Nanobody mutations against a histidine kinase/HSP90-like ATPase domain

The target is a histidine kinase/HSP90-like ATPase domain-containing protein from Candidatus Woesebacteria.

Target sequence: MNDSLTEAKNWAVSLTPLEPNQKHYCKTRDIFQARLEHFKDEMIKSVGENTASLITAVAGEIGNNSFDHNLGNWPDILGIYFSYSLTQKRIILADRGLGILATLKKVKPQLTDHKEALKTAFTETISGRAPENRGNGLKFVRKVITENSLRLSFQTGNALLQLKDQDVSMKIEETEDKMRGCLAVIEY

Starting nanobody, numbered sequentially like the target: QVQLQESGGGLVQAGGSLRLSCAASGSTSSFFAMDWDRQAPGKQRELVATITIGRGPYYADSVKGRFTISRDNAKNTVYLQMNSLKPEDTAVYYCNAEEFAGDDDIDMYWGQGTQVTVSS

Folding the sequences together gives this model.
Amino acid sequence: MNDSLTEAKNWAVSLTPLEPNQKHYCKTRDIFQARLEHFKDEMIKSVGENTASLITAVAGEIGNNSFDHNLGNWPDILGIYFSYSLTQKRIILADRGLGILATLKKVKPQLTDHKEALKTAFTETISGRAPENRGNGLKFVRKVITENSLRLSFQTGNALLQLKDQDVSMKIEETEDKMRGCLAVIEY
Amino acid sequence: QVQLQESGGGLVQAGGSLRLSCAASGSTSSFFAMDWDRQAPGKQRELVATITIGRGPYYADSVKGRFTISRDNAKNTVYLQMNSLKPEDTAVYYCNAEEFAGDDDIDMYWGQGTQVTVSS
């Protein structure tokens, strides 16, 4: 029985700091990148190179953000949960990192709300990072999701963002459960 | 069936060196990642070093500059050279290897572990 979403959610919200299912556990960025490249190669066979490249770019930005903001400072379990299903056309990413609010407070110390932090992360150019060619990764993620036949749900803390193609506004809701890190689900 | 066997552990004085080996037996293609983890008594298992195909090695901060991971792809063997050993390095050291198994799956293999004890 494949219930990777339940598995990832339970891991992300758990108070017990245990490693997740080893088959979906990427301890390092290099392991994540190797698995992501393999996923892209397999996905090309069904959806073609252009679509596969967009989906893996979105997944790559989300997974790399987990490492960018937590490497060397992971609160308890290092690395990310990364699973994908070619049959369900679904990607799941999760971490037990610091989360969006804590990360953004380093450059916007007035933030106290997970919903505002999540909105900021997906809509604003965030300064304070080293200059890089790729710009704001989560803003790019939003652009790709809303301009293509893709869906994203992204939870951090008790805030949940849901995006789909053609969305002109952001719907962010409160959740009953709470996590420190992040949980993302991409559907294509 | 693939099996991983660690060797090279033992008792060593602080400041000394050990070289761990992890050899894969069986008919296996190339692993895309091989790593060393360790677990000290009463502590959580921690990543020590990883070597991934086409990328440079990764090291935990606690061992960076003292430990070196390398692999011999022809022998499906990974090594961990441990220099300037400290009592804090005392642990059971485990080898792990990963290979792709079809579209959606990863085959993972673990060794039984080898004890490293560093006396002060």

All structures and effects on binding described here are computed, not measured.

Trial 1 makes T52H+F100S in the binder, and predicted affinity decreases sharply. Originally, T52 in CDR2 rests against target D30, and F100 in CDR3 lies against target R35 and H38. The variant cannot be placed reliably on the target. Histidine may crowd the first site, or serine may give up useful surface at the second, but the two effects cannot be separated.

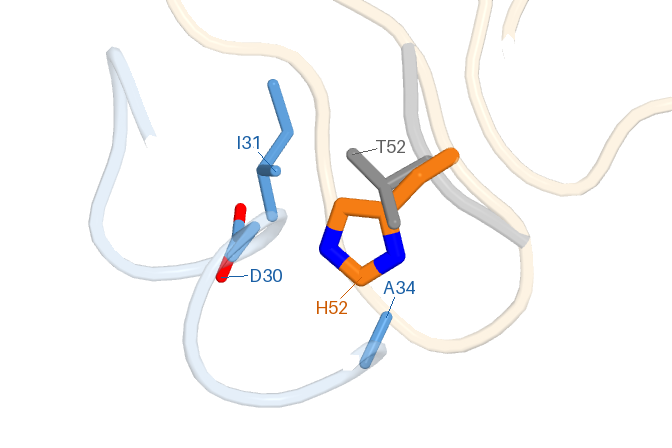
T52H near target D30, I31 and A34, with the variant overlaid on the earlier design's pose, the old side chain in gray, the new one in orange and target residues in blue. Throughout, dashed lines are the polar contacts of just the one model drawn; the description keeps to bonds found in a majority of the models.

Trial 2 tests F100W, which decreases predicted affinity. Tryptophan keeps the contacts with target R35 and H38 and also reaches A34. Meanwhile, binder I106 leaves R35 and gains a backbone hydrogen bond to target K23. The larger ring may shift CDR3 unfavorably, so touching more residues need not mean fitting better.

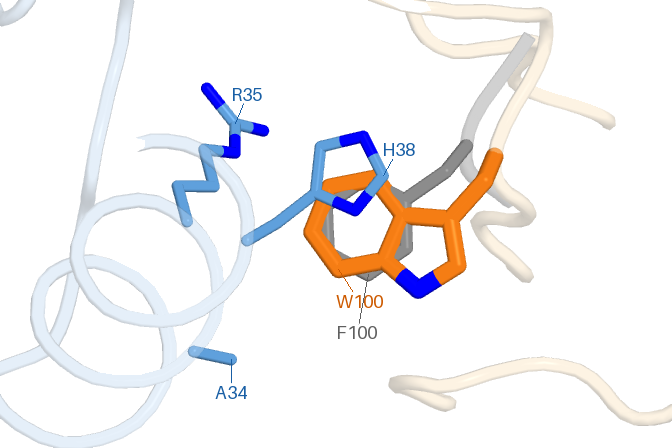
F100W with target A34, R35 and H38.

In trial 3, E98Q+D103E increases predicted affinity, and this becomes the best design so far. Both positions are in CDR3. E98 forms a salt bridge with target R35, whereas Q98 only grazes target I31, and binder I106 also loses its packing on R35. E103, like the aspartate it replaces, touches target E42 and L86, with its negative charge still close to that of E42. These contacts do not explain the gain, and neither mutation can be credited alone.

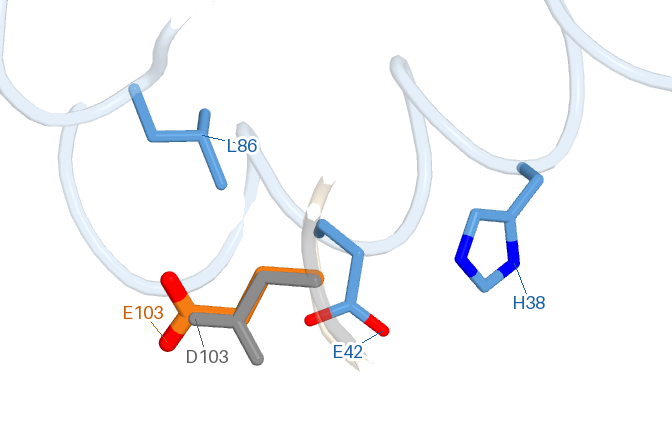
D103E with target H38, E42 and L86.

With T52Y in trial 4, predicted affinity decreases steeply. The threonine's contact with target D30 gives way to a complex with no dependable binding orientation. This time position 52 changes alone, which suggests that there is too little room for an aromatic ring against this target helix.

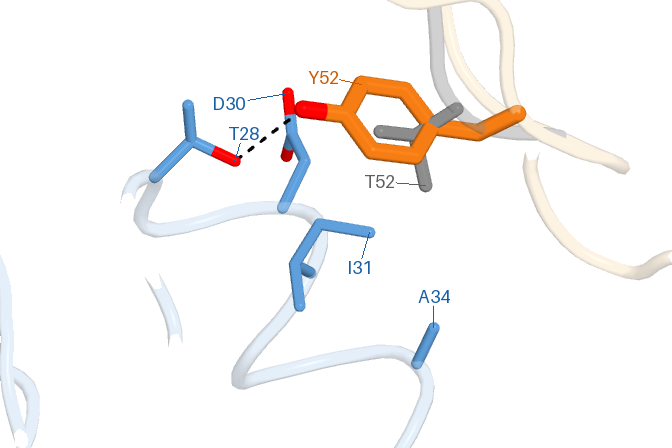
T52Y with target T28, D30, I31 and A34.

Trial 5 combines R55H+G102F and leaves predicted affinity about the same. In CDR2, R55 touches target D30 and Q33 and forms salt bridges with D30 and E37. Histidine keeps the packing but offers just a hydrogen bond to D30. In CDR3, the backbone hydrogen bond from G102 to target H38 disappears, and phenylalanine finds no lasting partner. Binder E103 also moves away from target E42, so reduced repulsion may offset the lost bonds. The pair is not kept.

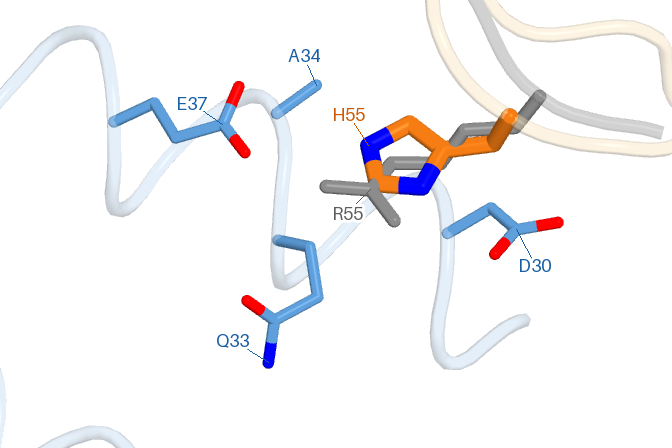
R55H with target D30, Q33, A34 and E37.

Trial 6 introduces M108Y in CDR3, with essentially no change in predicted affinity. Tyrosine lies against target Q22 as methionine does and adds a hydrogen bond to target K27. Elsewhere, binder D35 regains a salt bridge to K27 seen in the starting design, binder W110 hydrogen-bonds to Q22, and binder T50 touches target T28, while binder E103 loses its packing on target E42. The new polar bonds may only replace bonds to water. M108 stays.

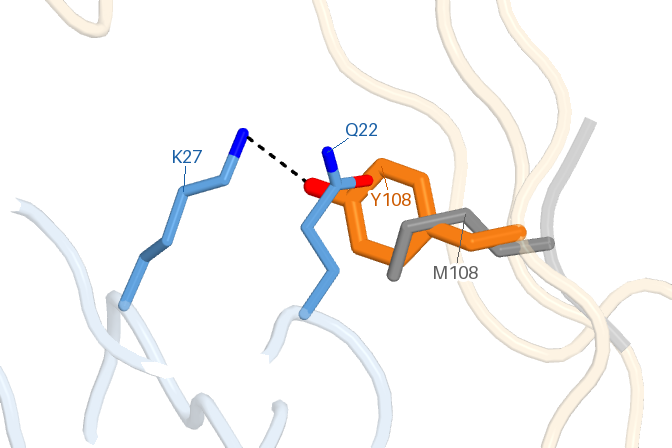
M108Y with target Q22 and K27.

For Y58R+D104P in trial 7, predicted affinity shows a large decrease. In CDR2, Y58 covers target T28, whereas arginine turns to form a salt bridge with target D30. In CDR3, D104 rests on target Y84, whereas proline only brushes K23, H24 and Y84. Binder D35 and D107 gain salt bridges, but binder L47, T50 and G102 lose their contacts with target K27, I31 and H38, respectively. The added charge pairs apparently cannot make up for the disturbed fit, though either mutation could be responsible.

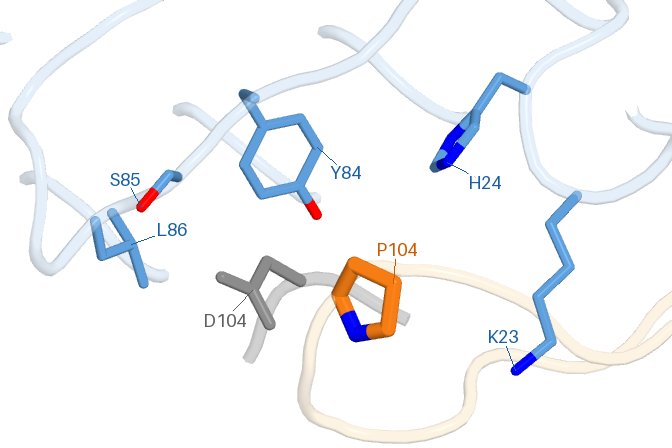
D104P with target K23, H24, Y84, S85 and L86.

Trial 8 makes T52V, and predicted affinity increases, so valine joins the best design so far. Valine has nearly the shape of threonine, with a methyl group in place of the hydroxyl. It keeps the contact with target D30 and adds one with target I31. The likely benefit is a nonpolar group meeting a nonpolar neighbor without the bulk of tyrosine.

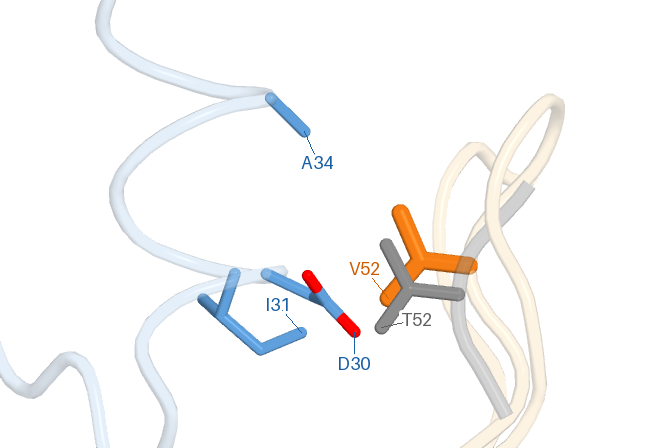
T52V with target D30, I31 and A34.

After Y58P in trial 9, predicted affinity decreases greatly. Proline still touches target T28, as tyrosine does, so the contacts alone do not account for the drop. Proline lacks both the broad aromatic face and a backbone amide hydrogen, and it may cover T28 less well or distort this part of the binder.

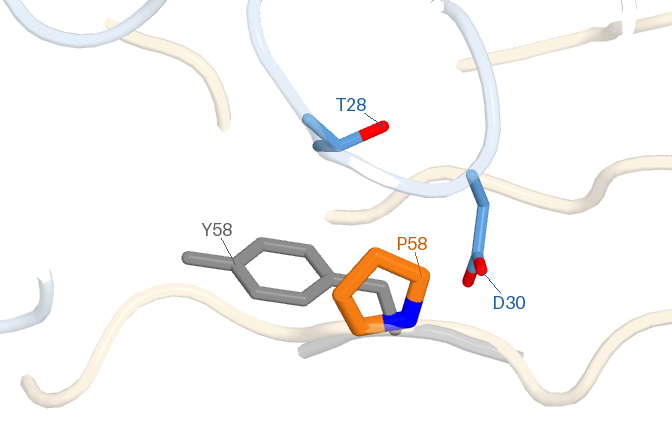
Y58P with target T28 and D30.

Trial 10 pairs V52A+R55H, and predicted affinity holds roughly steady. Alanine keeps valine's contact with target D30 but no longer reaches I31. Histidine still touches target D30 and Q33, without arginine's salt bridge to D30. In CDR3, G102 loses its bond to target H38, while E103 escapes the charge of target E42 and hydrogen-bonds to the backbone of target L86. Binder D104 gains hydrogen bonds to target H24 and S83. These gains may balance the losses, and V52 and R55 are retained.

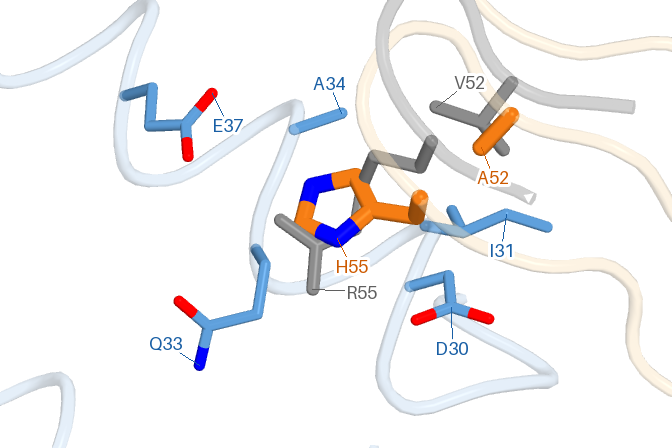
R55H and V52A with target D30, I31, Q33, A34 and E37.

In trial 11, I106W decreases predicted affinity by a wide margin. The CDR3 isoleucine only skims target K23 and R35. Tryptophan presses against both, reaches target Y84 and hydrogen-bonds to the K23 backbone, while binder Q98 gains a hydrogen bond to R35. The richer contacts do not explain the result, although fitting in so large a ring might strain the loop.

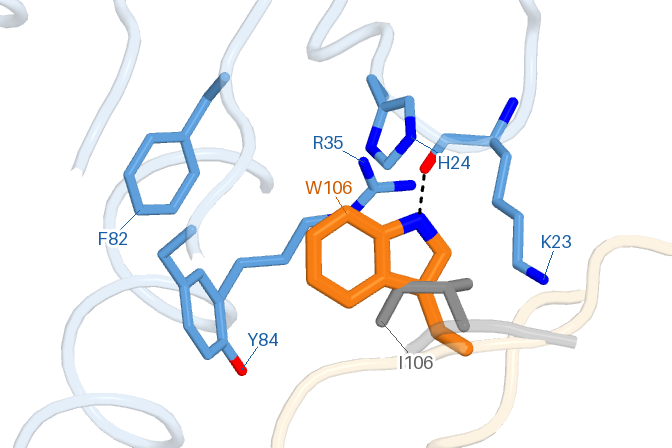
I106W with target K23, H24, R35, F82 and Y84.

Trial 12 tests M108I, which increases predicted affinity and is carried into the best design so far. Methionine contacts target Q22, while isoleucine contacts both Q22 and K23. The salt bridge from binder D35 to target K27 and the hydrogen bond from binder W110 to Q22 also appear. Both came with M108Y too, without benefit, so the likelier explanation is the fit of a compact, branched side chain against the hydrocarbon portions of Q22 and K23.

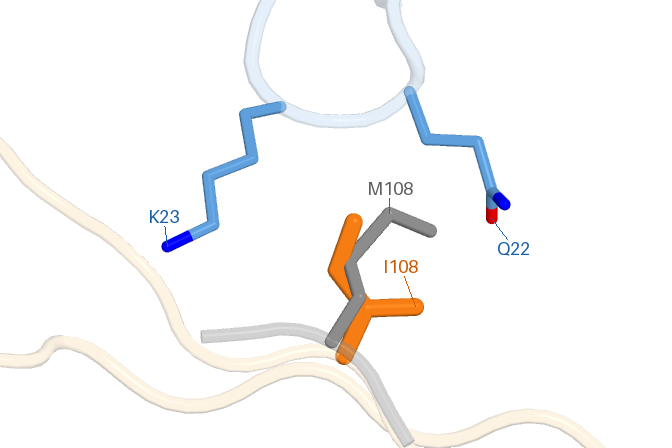
M108I with target Q22 and K23.

With V52I in trial 13, predicted affinity decreases. Isoleucine touches the same target residues as valine, D30 and I31. Binder Q98 gains a hydrogen bond to target R35, but binder T50 loses I31 and binder D35 loses its salt bridge to target K27. Even one extra carbon seems to push neighboring contacts apart, consistent with the tight space suggested by T52Y.

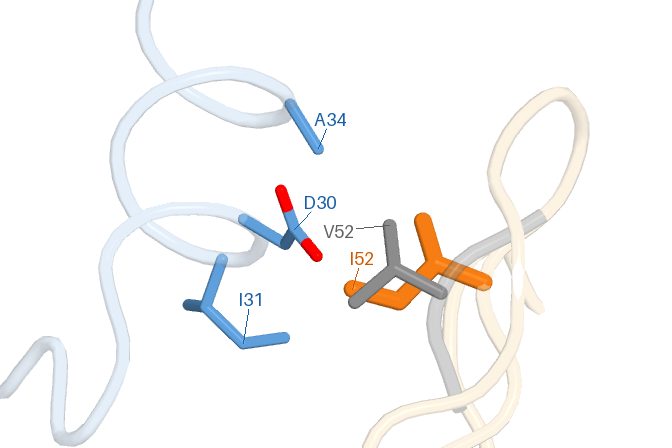
V52I with target D30, I31 and A34.

Trial 14 makes G102K, and predicted affinity is little changed. Glycine's backbone hydrogen bond to target H38 is lost, and lysine has no persistent target contact. Binder E103 withdraws from target L86 and the like-charged E42, while binder Q98 and I106 pick up contacts with target R35. As with phenylalanine here, the loop seems to trade contacts without using the new side chain. Glycine stays.

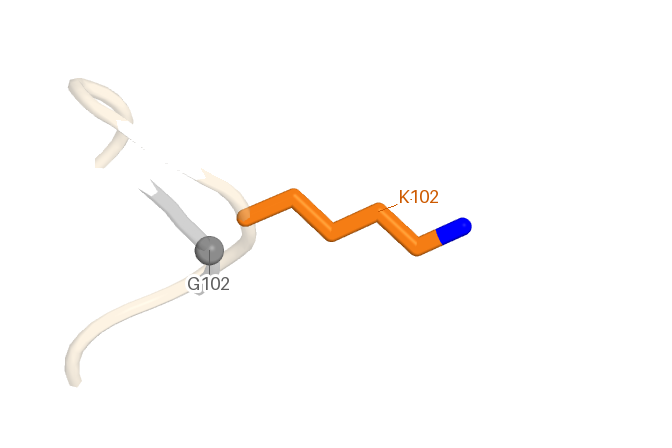
G102K, with no target residue close enough to be drawn.

In trial 15, predicted affinity decreases with R55E+F100Y. In the best design so far, R55 touches target D30 and Q33 and forms a salt bridge with E37. Glutamate loses Q33 and the salt bridge, and puts a negative charge beside D30. Tyrosine at 100 keeps target H38 and hydrogen-bonds to the backbone of target A34, but loses phenylalanine's contact with target R35, which binder I106 now touches. Charge repulsion is a plausible cause, though the tyrosine may also contribute.

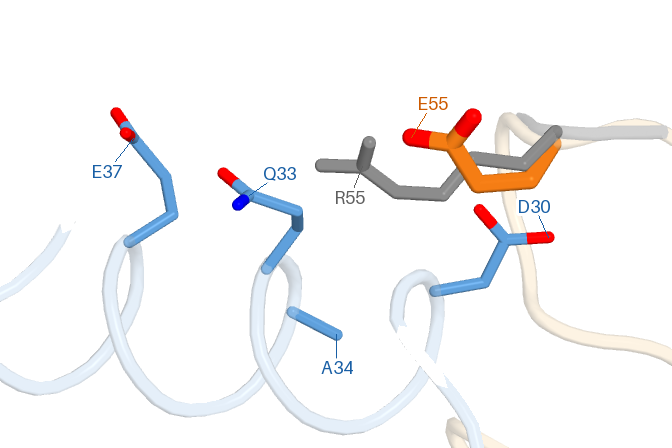
R55E with target D30, Q33, A34 and E37.

The best design overall comes from trial 12 and carries T52V+E98Q+D103E+M108I. Its predicted affinity is far higher than that of the starting nanobody, and its interface is modelled with confidence.

Final sequence: QVQLQESGGGLVQAGGSLRLSCAASGSTSSFFAMDWDRQAPGKQRELVATIVIGRGPYYADSVKGRFTISRDNAKNTVYLQMNSLKPEDTAVYYCNAQEFAGEDDIDIYWGQGTQVTVSS

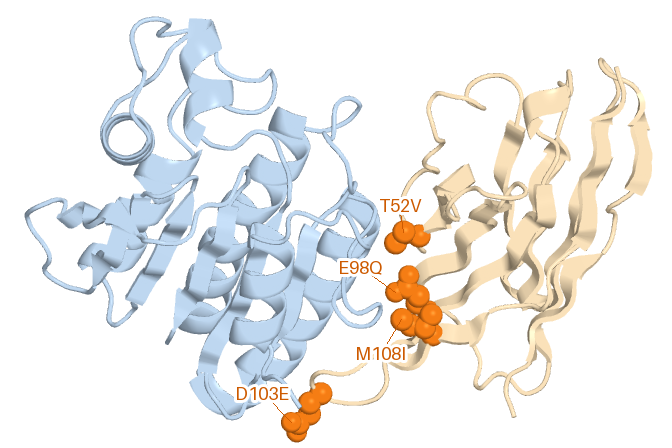
The whole final complex, with the target in pale blue, the binder in pale orange and side chains that differ from the start as orange spheres.

Along the target helix from D30 to H38, the predictions favor closely sized nonpolar side chains. Binder position 52 does best with valine against D30 and I31, and position 100 with phenylalanine against R35 and H38. Beside the acidic D30 and E37, binder position 55 suits arginine, with histidine tolerated in the pairs tested. Binder F32 and T50 also pack on this helix, but were never varied.

On the neighboring target loop, the predictions favor isoleucine at binder position 108 against Q22 and K23, isoleucine over tryptophan at 106, and tyrosine at 58 over T28. Binder D35 and D37 pair with target K27, and binder D105 with target K23, though their importance is untested. Binder Q98 and E103 are supported only as a pair, and larger side chains at 102 bring no evident gain.

The predictions argue against anything bulkier than valine at binder position 52, tryptophan at 100 or 106, proline at 58 and, less certainly, a negative charge at 55. Overall, they favor small refinements of shape that preserve neighboring contacts over simply adding bulk or salt bridges.